Target, a YecA family protein from Gammaproteobacteria: MATALPDHDDIADLFVRLGALYPPAELHGFFVGQVVVGERIDEKQLREQAAQLLDVDSFGDADWPHLLRLYQVAVEQLGGDIGAMTLFLPGDDVDLDQRVSAVGSWCQGFLTGFAMAGKQREKNEGAQQYSTTVSEVLTDIAAISQAGLDTEQSEEAERQFSELVSYLEMAVVSVFVECCSQARRAGEHPAPKQVH

Starting nanobody (VHH): EVQLVESGGGVVQPGGSLRLSCAASGFTVSLLLMSWVRQAPGKGPEWVSSIFASFGGTLYADSVKGRFTISRDNSKNTLYLQMNSLRPEDTALYYCARDLVFWGSYRGDYSSQGTLVTVSS

Predicted complex (target, then binder):
């Protein structure tokens, strides 16, 4: 394991200080959506887009590295040998309806990030027609972003939530593979990551 | 115009089987997340099963897992629910829906009539 996600409570506290309109899950989804498209984005542009997403004026130099960490972990998880990723969600000690709400926000962020990076890729490489697999996953993510939030607390609901999260994590990896498989070679990174 | 028409309900004894159909028009079933929902007499709606657009992914309520199977036939633009080992508590109005409901939550529109399943000895 090369990289771990930051502590969710620490990022949530930072979001409160920033007056962010959207939860940490939405930012993580936004970053993952950009990564899976494979279009490179420099850190300055990423920082500006994150500020726009969260409706904050700007990030201070002490704050931004903690948010950037979410992006860096996504790049390392998706680009690693295993090709796995973990959704950035409140911990299991948080009420289920809040965690379900966070998954919905994550999905909304993902769709925004995917669309934004896809538009940039289209500008650079011309129009791309995504595979049936990508289109189907995007449709599922859109449906999940709209799912209801009045979830009854139960062991059954917890298992179903875990199954849904696992499904999303697998589906997102599949999108990354589809979008980036032709551009990827050993030592090449179509994903927007800079060496430090 | 979007339409969903359910059929295949009826009266069956405990342990029996039924296959419900949901014929869709105005959209393509294979391109959307689709769900079955049921409403027993005097109760609110209950999510039964969903099928994802991607990877043939399915989810089931614990009350039906192992007994019910959701599927679709893209050539007929039809969603199915195969119900085996039916129990009296499966008695309900069953209806299909698109872009919907997980885990007892609902956020869509299902204006279809549904199909009634009655399991009684």

The site was mostly helical, formed chiefly by target stretches Thr132 to Ile144 and Glu156 to Ser174 and the loop between them. It mixed acidic residues (Glu136, Asp140, Glu163) with nonpolar and aromatic ones (Val137, Leu164, Tyr167). Numbering runs sequentially along each chain, not by an antibody scheme. All structures and outcomes here were computed, and none was measured. Each trial was compared with the best design so far, called the reference.

## Trial 1: A53D

Binder Ala53 rested against target Glu136 and made a backbone hydrogen bond to Asp140. Aspartate was predicted to be severely damaging. The variant could not be placed reliably, probably because the larger, negative side chain suited this acidic spot poorly.

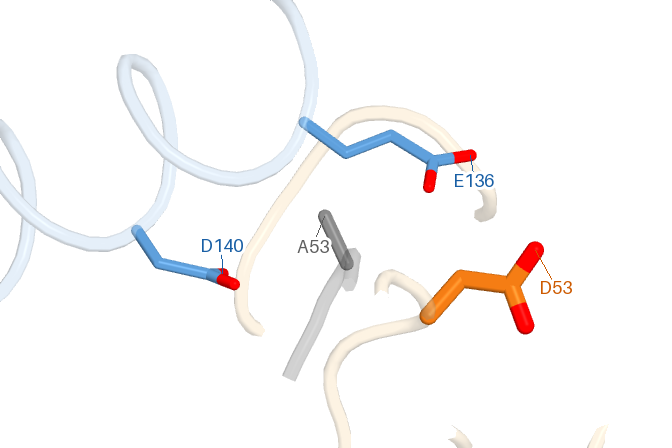
A53D laid onto the reference pose near target Glu136 and Asp140, with the old side chain gray, the new one orange and target residues blue. Only one of the repeated predictions is pictured each time, with dashes for its possible hydrogen bonds; some don't hold up in repeat predictions, and the text doesn't count them.

## Trial 2: S54A

Binder Ser54 touched target Glu136 and Val137 and hydrogen-bonded to Asp140 and Tyr167. Alanine was predicted to be strongly advantageous, and this variant became the reference. Ala54 kept the packing and the backbone bond to Asp140 but gave up the other hydrogen bonds. Binder Phe55 now reached target Tyr167, while binder Lys65 lost its salt bridge to target Glu163. Burying the serine hydroxyl may have cost more than its bonds repaid.

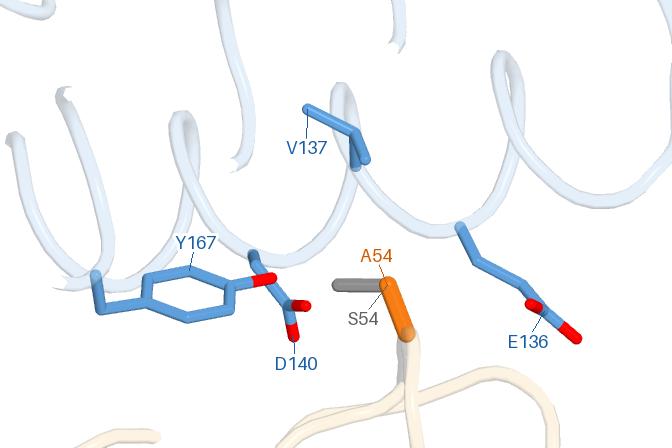
S54A beside target Glu136, Val137, Asp140 and Tyr167.

## Trial 3: L59P

Binder Leu59 lay against target Glu163. The change was predicted to be damaging. Proline held no consistent target contact, and its ring may also have strained the backbone.

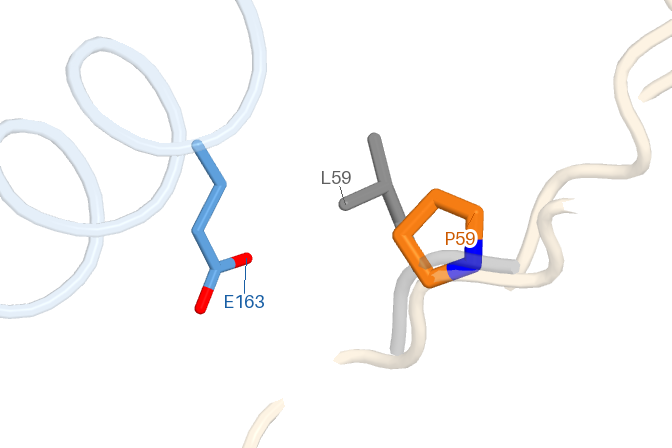
L59P with target Glu163.

## Trial 4: A53R and F102L

Binder Ala53 contacted target Glu136 and Asp140, and binder Phe102 touched target Leu164. Together, the changes were predicted to be highly damaging. No dependable binding mode emerged. Arginine may have been too bulky despite its complementary charge, but this trial could not separate the two changes.

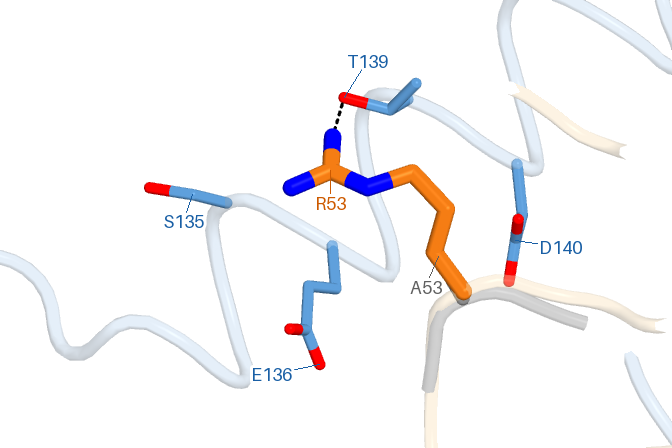
A53R among target Ser135, Glu136, Thr139 and Asp140.

## Trial 5: L31T and F55T

Binder Leu31 grazed target Glu136 and Thr139, while binder Phe55 nestled among target Thr133, Val137, Tyr167, Met170, Ala171 and Ser174. The pair was predicted to be severely damaging, leaving the binder's placement uncertain. Losing the well-packed aromatic ring seemed the likelier cause, although neither change was isolated here.

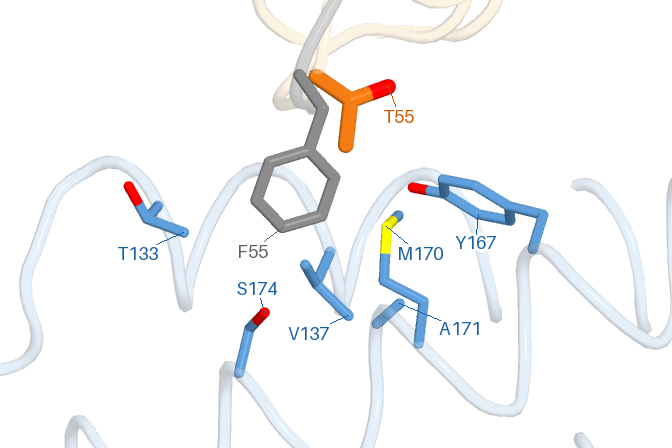
F55T laid onto the reference pose, with target Thr133, Val137, Tyr167, Met170, Ala171 and Ser174.

## Trial 6: S105H

Binder Ser105 sat against Gly148 in the target loop. Histidine was predicted to be tolerated, with no clear gain, and was not kept. It only brushed target Asp150, suggesting a peripheral position. Elsewhere, the binder's Lys65 salt bridge returned and its Trp103 reached target Ala157.

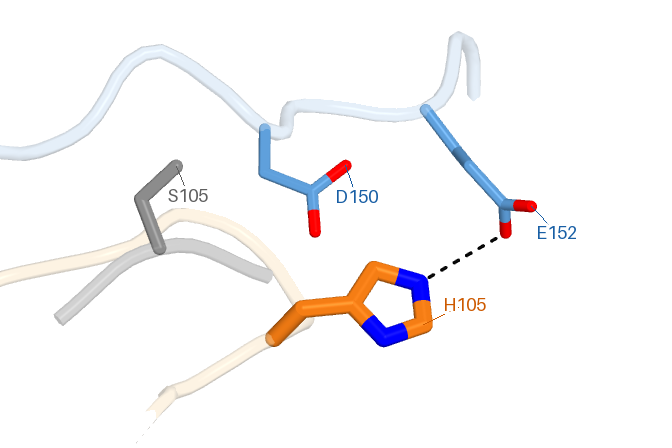
S105H near target Asp150 and Glu152, with the old binder laid onto the new pose.

## Trial 7: L100F

Binder Leu100 touched target Ile144 and Leu164. Phenylalanine was predicted to be tolerated, leaving the reference unchanged. The ring found no lasting target contact, while binder Lys65 again paired with target Glu163. The leucine's contacts apparently mattered little.

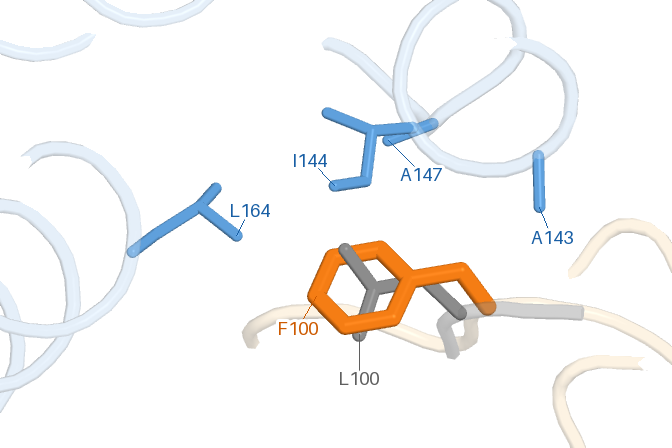
L100F with target Ala143, Ile144, Ala147 and Leu164.

## Trial 8: A53P

Proline replaced binder Ala53, which touched target Glu136 and had a backbone bond to Asp140. The predicted effect was very damaging, and no convincing complex formed. Proline lacks an amide hydrogen and restricts the backbone, so it may have disrupted that bond or the loop's shape.

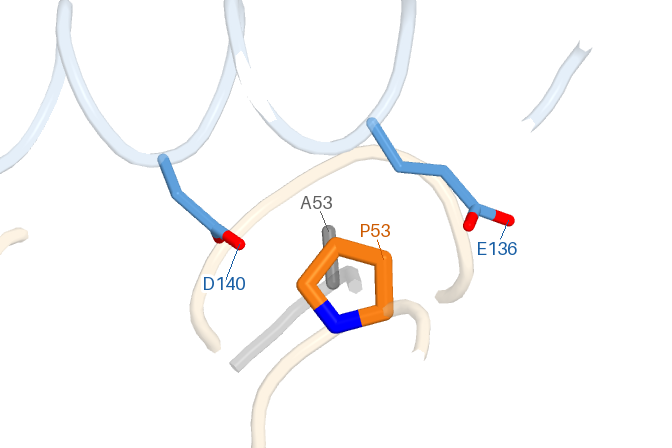
A53P laid onto the reference pose beside target Glu136 and Asp140.

## Trial 9: W103S

Binder Trp103 pressed against target Val100, Leu149, Phe161 and Leu164 and shared a backbone-to-backbone hydrogen bond with Asp150. Serine was predicted to be damaging. It merely skimmed target Leu149 and Thr151. Binder Phe102 picked up target Val100 and Leu149, and the binder's Lys65 salt bridge returned, perhaps partly offsetting the lost hydrophobic surface.

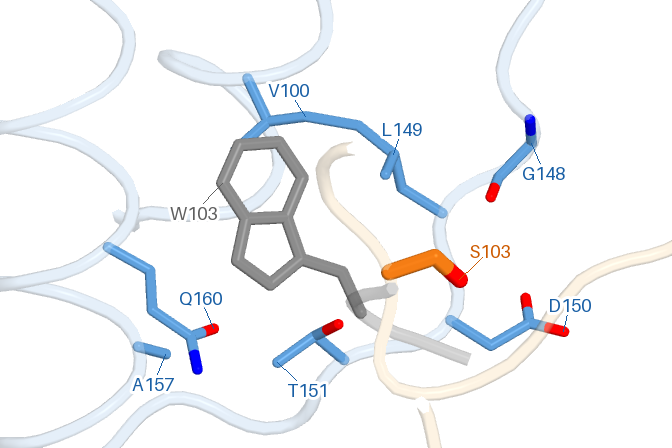
W103S with target residues including Val100, Leu149, Asp150 and Thr151.

## Trial 10: F55W

Binder Phe55 occupied the target patch around Val137, Tyr167 and Ala171. Enlarging it to tryptophan was predicted to be severely damaging. The variant had no trustworthy placement, suggesting that the patch lacked room for the larger ring.

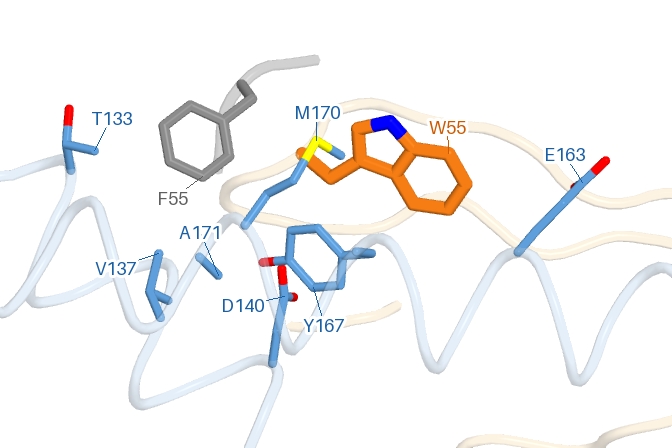
F55W with target residues including Val137, Tyr167, Met170 and Ala171.

## Trial 11: A53H

Histidine replaced binder Ala53 beside target Glu136 and Asp140. This was predicted to be highly damaging, and the binding mode was unresolved. Together with the other replacements here, it suggested a need for both a small side chain and an ordinary backbone.

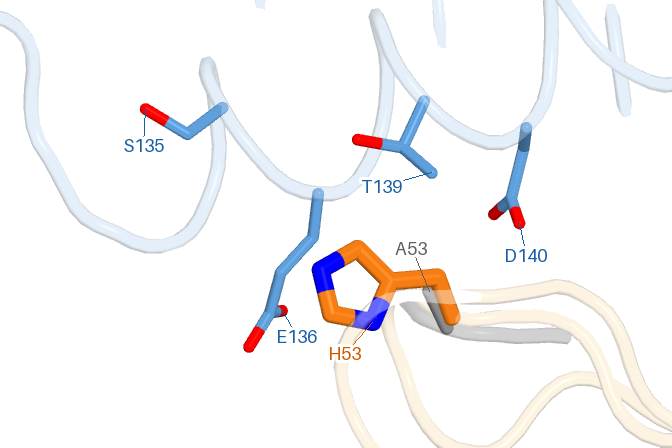
A53H among target Ser135, Glu136, Thr139 and Asp140.

## Trial 12: L32H

Binder Leu32 leaned on target Thr139. Predicted to be strongly advantageous, the change joined S54A in the reference. His32 made only glancing contact with target Thr139 and Asp140, so the contacts did not explain the gain. A more polar residue may have suited these neighbours better.

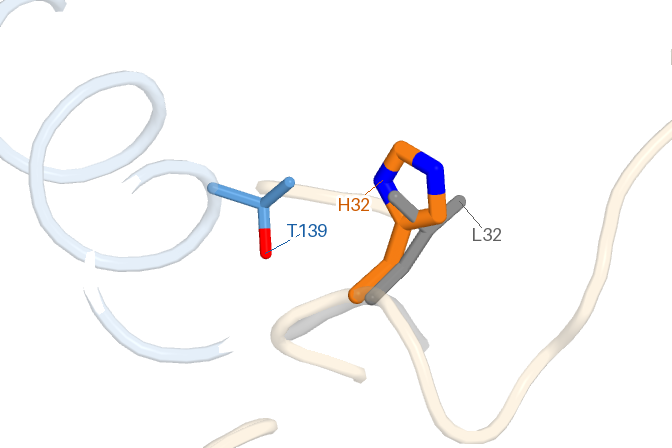
L32H beside target Thr139.

## Trial 13: F102L

In the new reference, binder Phe102 touched target Gln160 and Leu164. Leucine was predicted to be tolerated but was not carried forward. It retained only the Gln160 contact. The ring thus seemed dispensable, pointing to A53R as the problem in trial 4, although the reference differed.

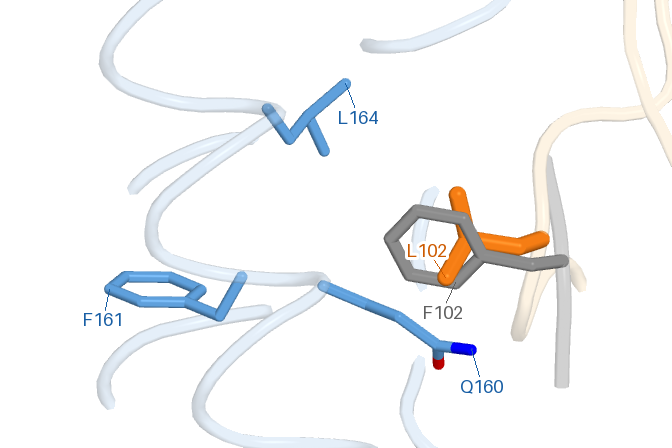
F102L with target Gln160, Phe161 and Leu164.

## Trial 14: W103D

Binder Trp103 now lay against target Val100 and Leu149. Aspartate there was predicted to be severely damaging. It scarcely reached Leu149, and the binder shifted, moving its Asp62 away from the like-charged target Glu156. Any relief from that was probably outweighed by trading a large ring for a charge beside nonpolar residues.

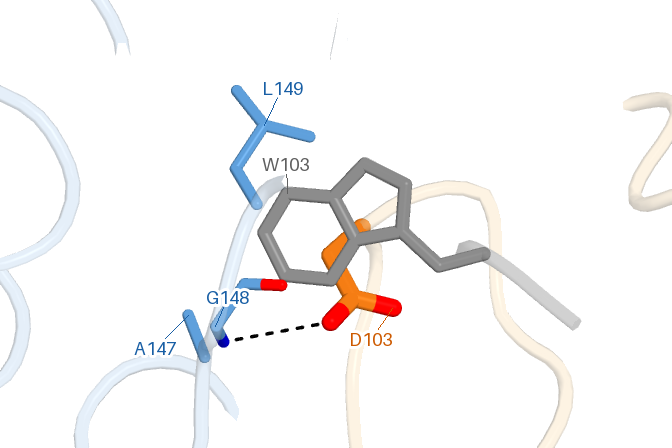
W103D near target Ala147, Gly148 and Leu149, with the old binder laid onto the new pose.

## Trial 15: L31T

Binder Leu31 made a backbone hydrogen bond to target Thr139. Threonine was predicted to be tolerated, and the reference stood. The bond persisted, apparently indifferent to the side chain. This implicated F55T in trial 5, though on a different background.

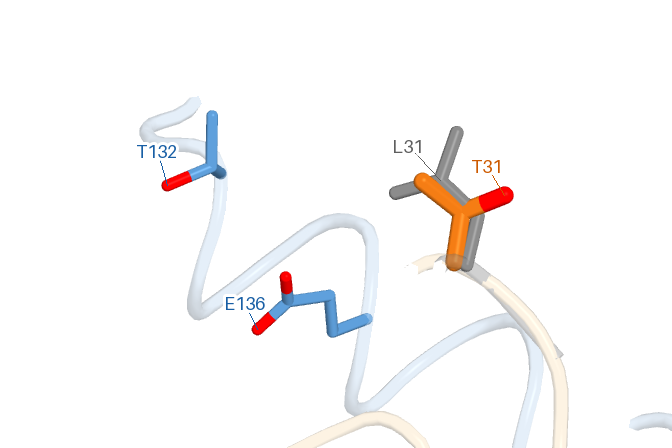
L31T near target Thr132 and Glu136.

## Trial 16: L59M and S105R

Binder Leu59 touched target Glu163, and binder Ser105 lightly brushed target Gly148 and Asp150. The combination was predicted to be advantageous, and both changes entered the reference. Met59 spanned target Gln160 and Glu163, while Arg105 kept the same faint contacts as serine. Methionine's flexible reach or arginine's attraction to an acidic surface could have helped, but neither was tested alone.

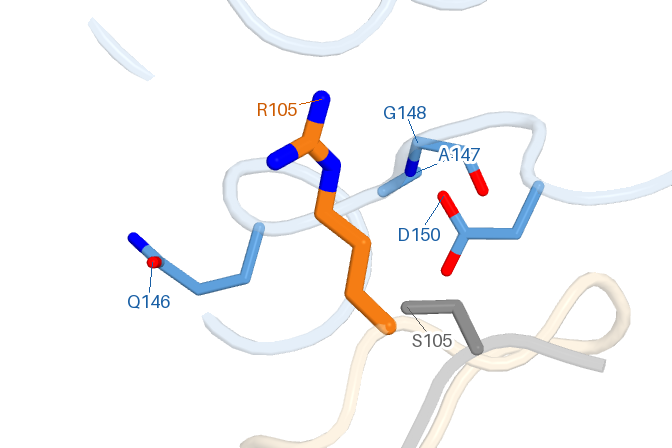
S105R with target Gln146, Ala147, Gly148 and Asp150.

## Trial 17: M59E

Binder Met59 lay along target Gln160 and Glu163. Glutamate was predicted to be very damaging, so methionine stayed. No reliable complex was obtained, plausibly because Glu163 repelled the new carboxylate.

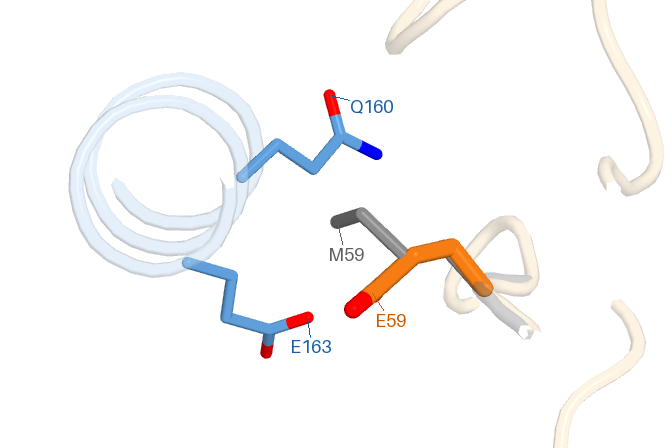
M59E laid onto the reference pose beside target Gln160 and Glu163.

## The best design

The best design carried L32H, S54A, L59M and S105R. It was predicted to be far better than the start, with a confidently modelled interface.

Final sequence: EVQLVESGGGVVQPGGSLRLSCAASGFTVSLHLMSWVRQAPGKGPEWVSSIFAAFGGTMYADSVKGRFTISRDNSKNTLYLQMNSLRPEDTALYYCARDLVFWGRYRGDYSSQGTLVTVSS

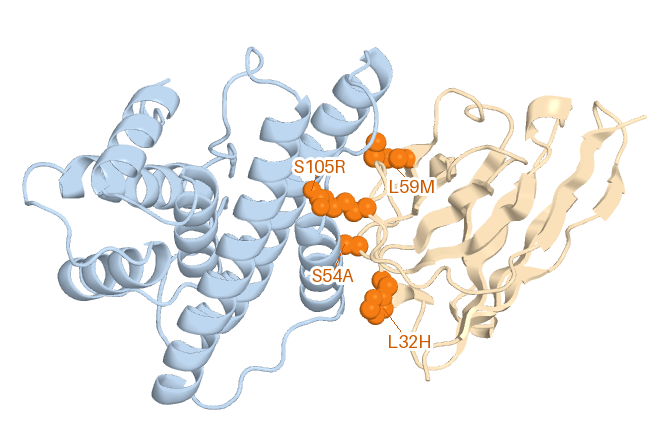
The whole final complex, with the target pale blue, the binder pale orange and side chains differing from the start as orange spheres.

## What this target wants

The predictions favored small binder residues between aromatic anchors. Ala53 and Ala54 sat close to target Glu136 and made backbone bonds to Asp140. Beside them, binder Phe52, which was never varied, covered target Asp140, Leu164 and Tyr167, and binder Phe55 fitted the patch around target Val137, Tyr167 and Ala171. Binder Trp103 supplied a large hydrophobic anchor near target Val100, Leu149 and Phe161.

Elsewhere on the binder, the predictions preferred histidine to leucine at 32, and favored methionine at 59 together with arginine at 105. Positions 31, 100 and 102 accepted the single replacements tried. They argued against larger residues or proline at 53, serine at 54, tryptophan and probably threonine at 55, proline at 59, and small polar residues at 103. Added negative charge at 53, 59 or 103 was strongly disfavored against this acidic target.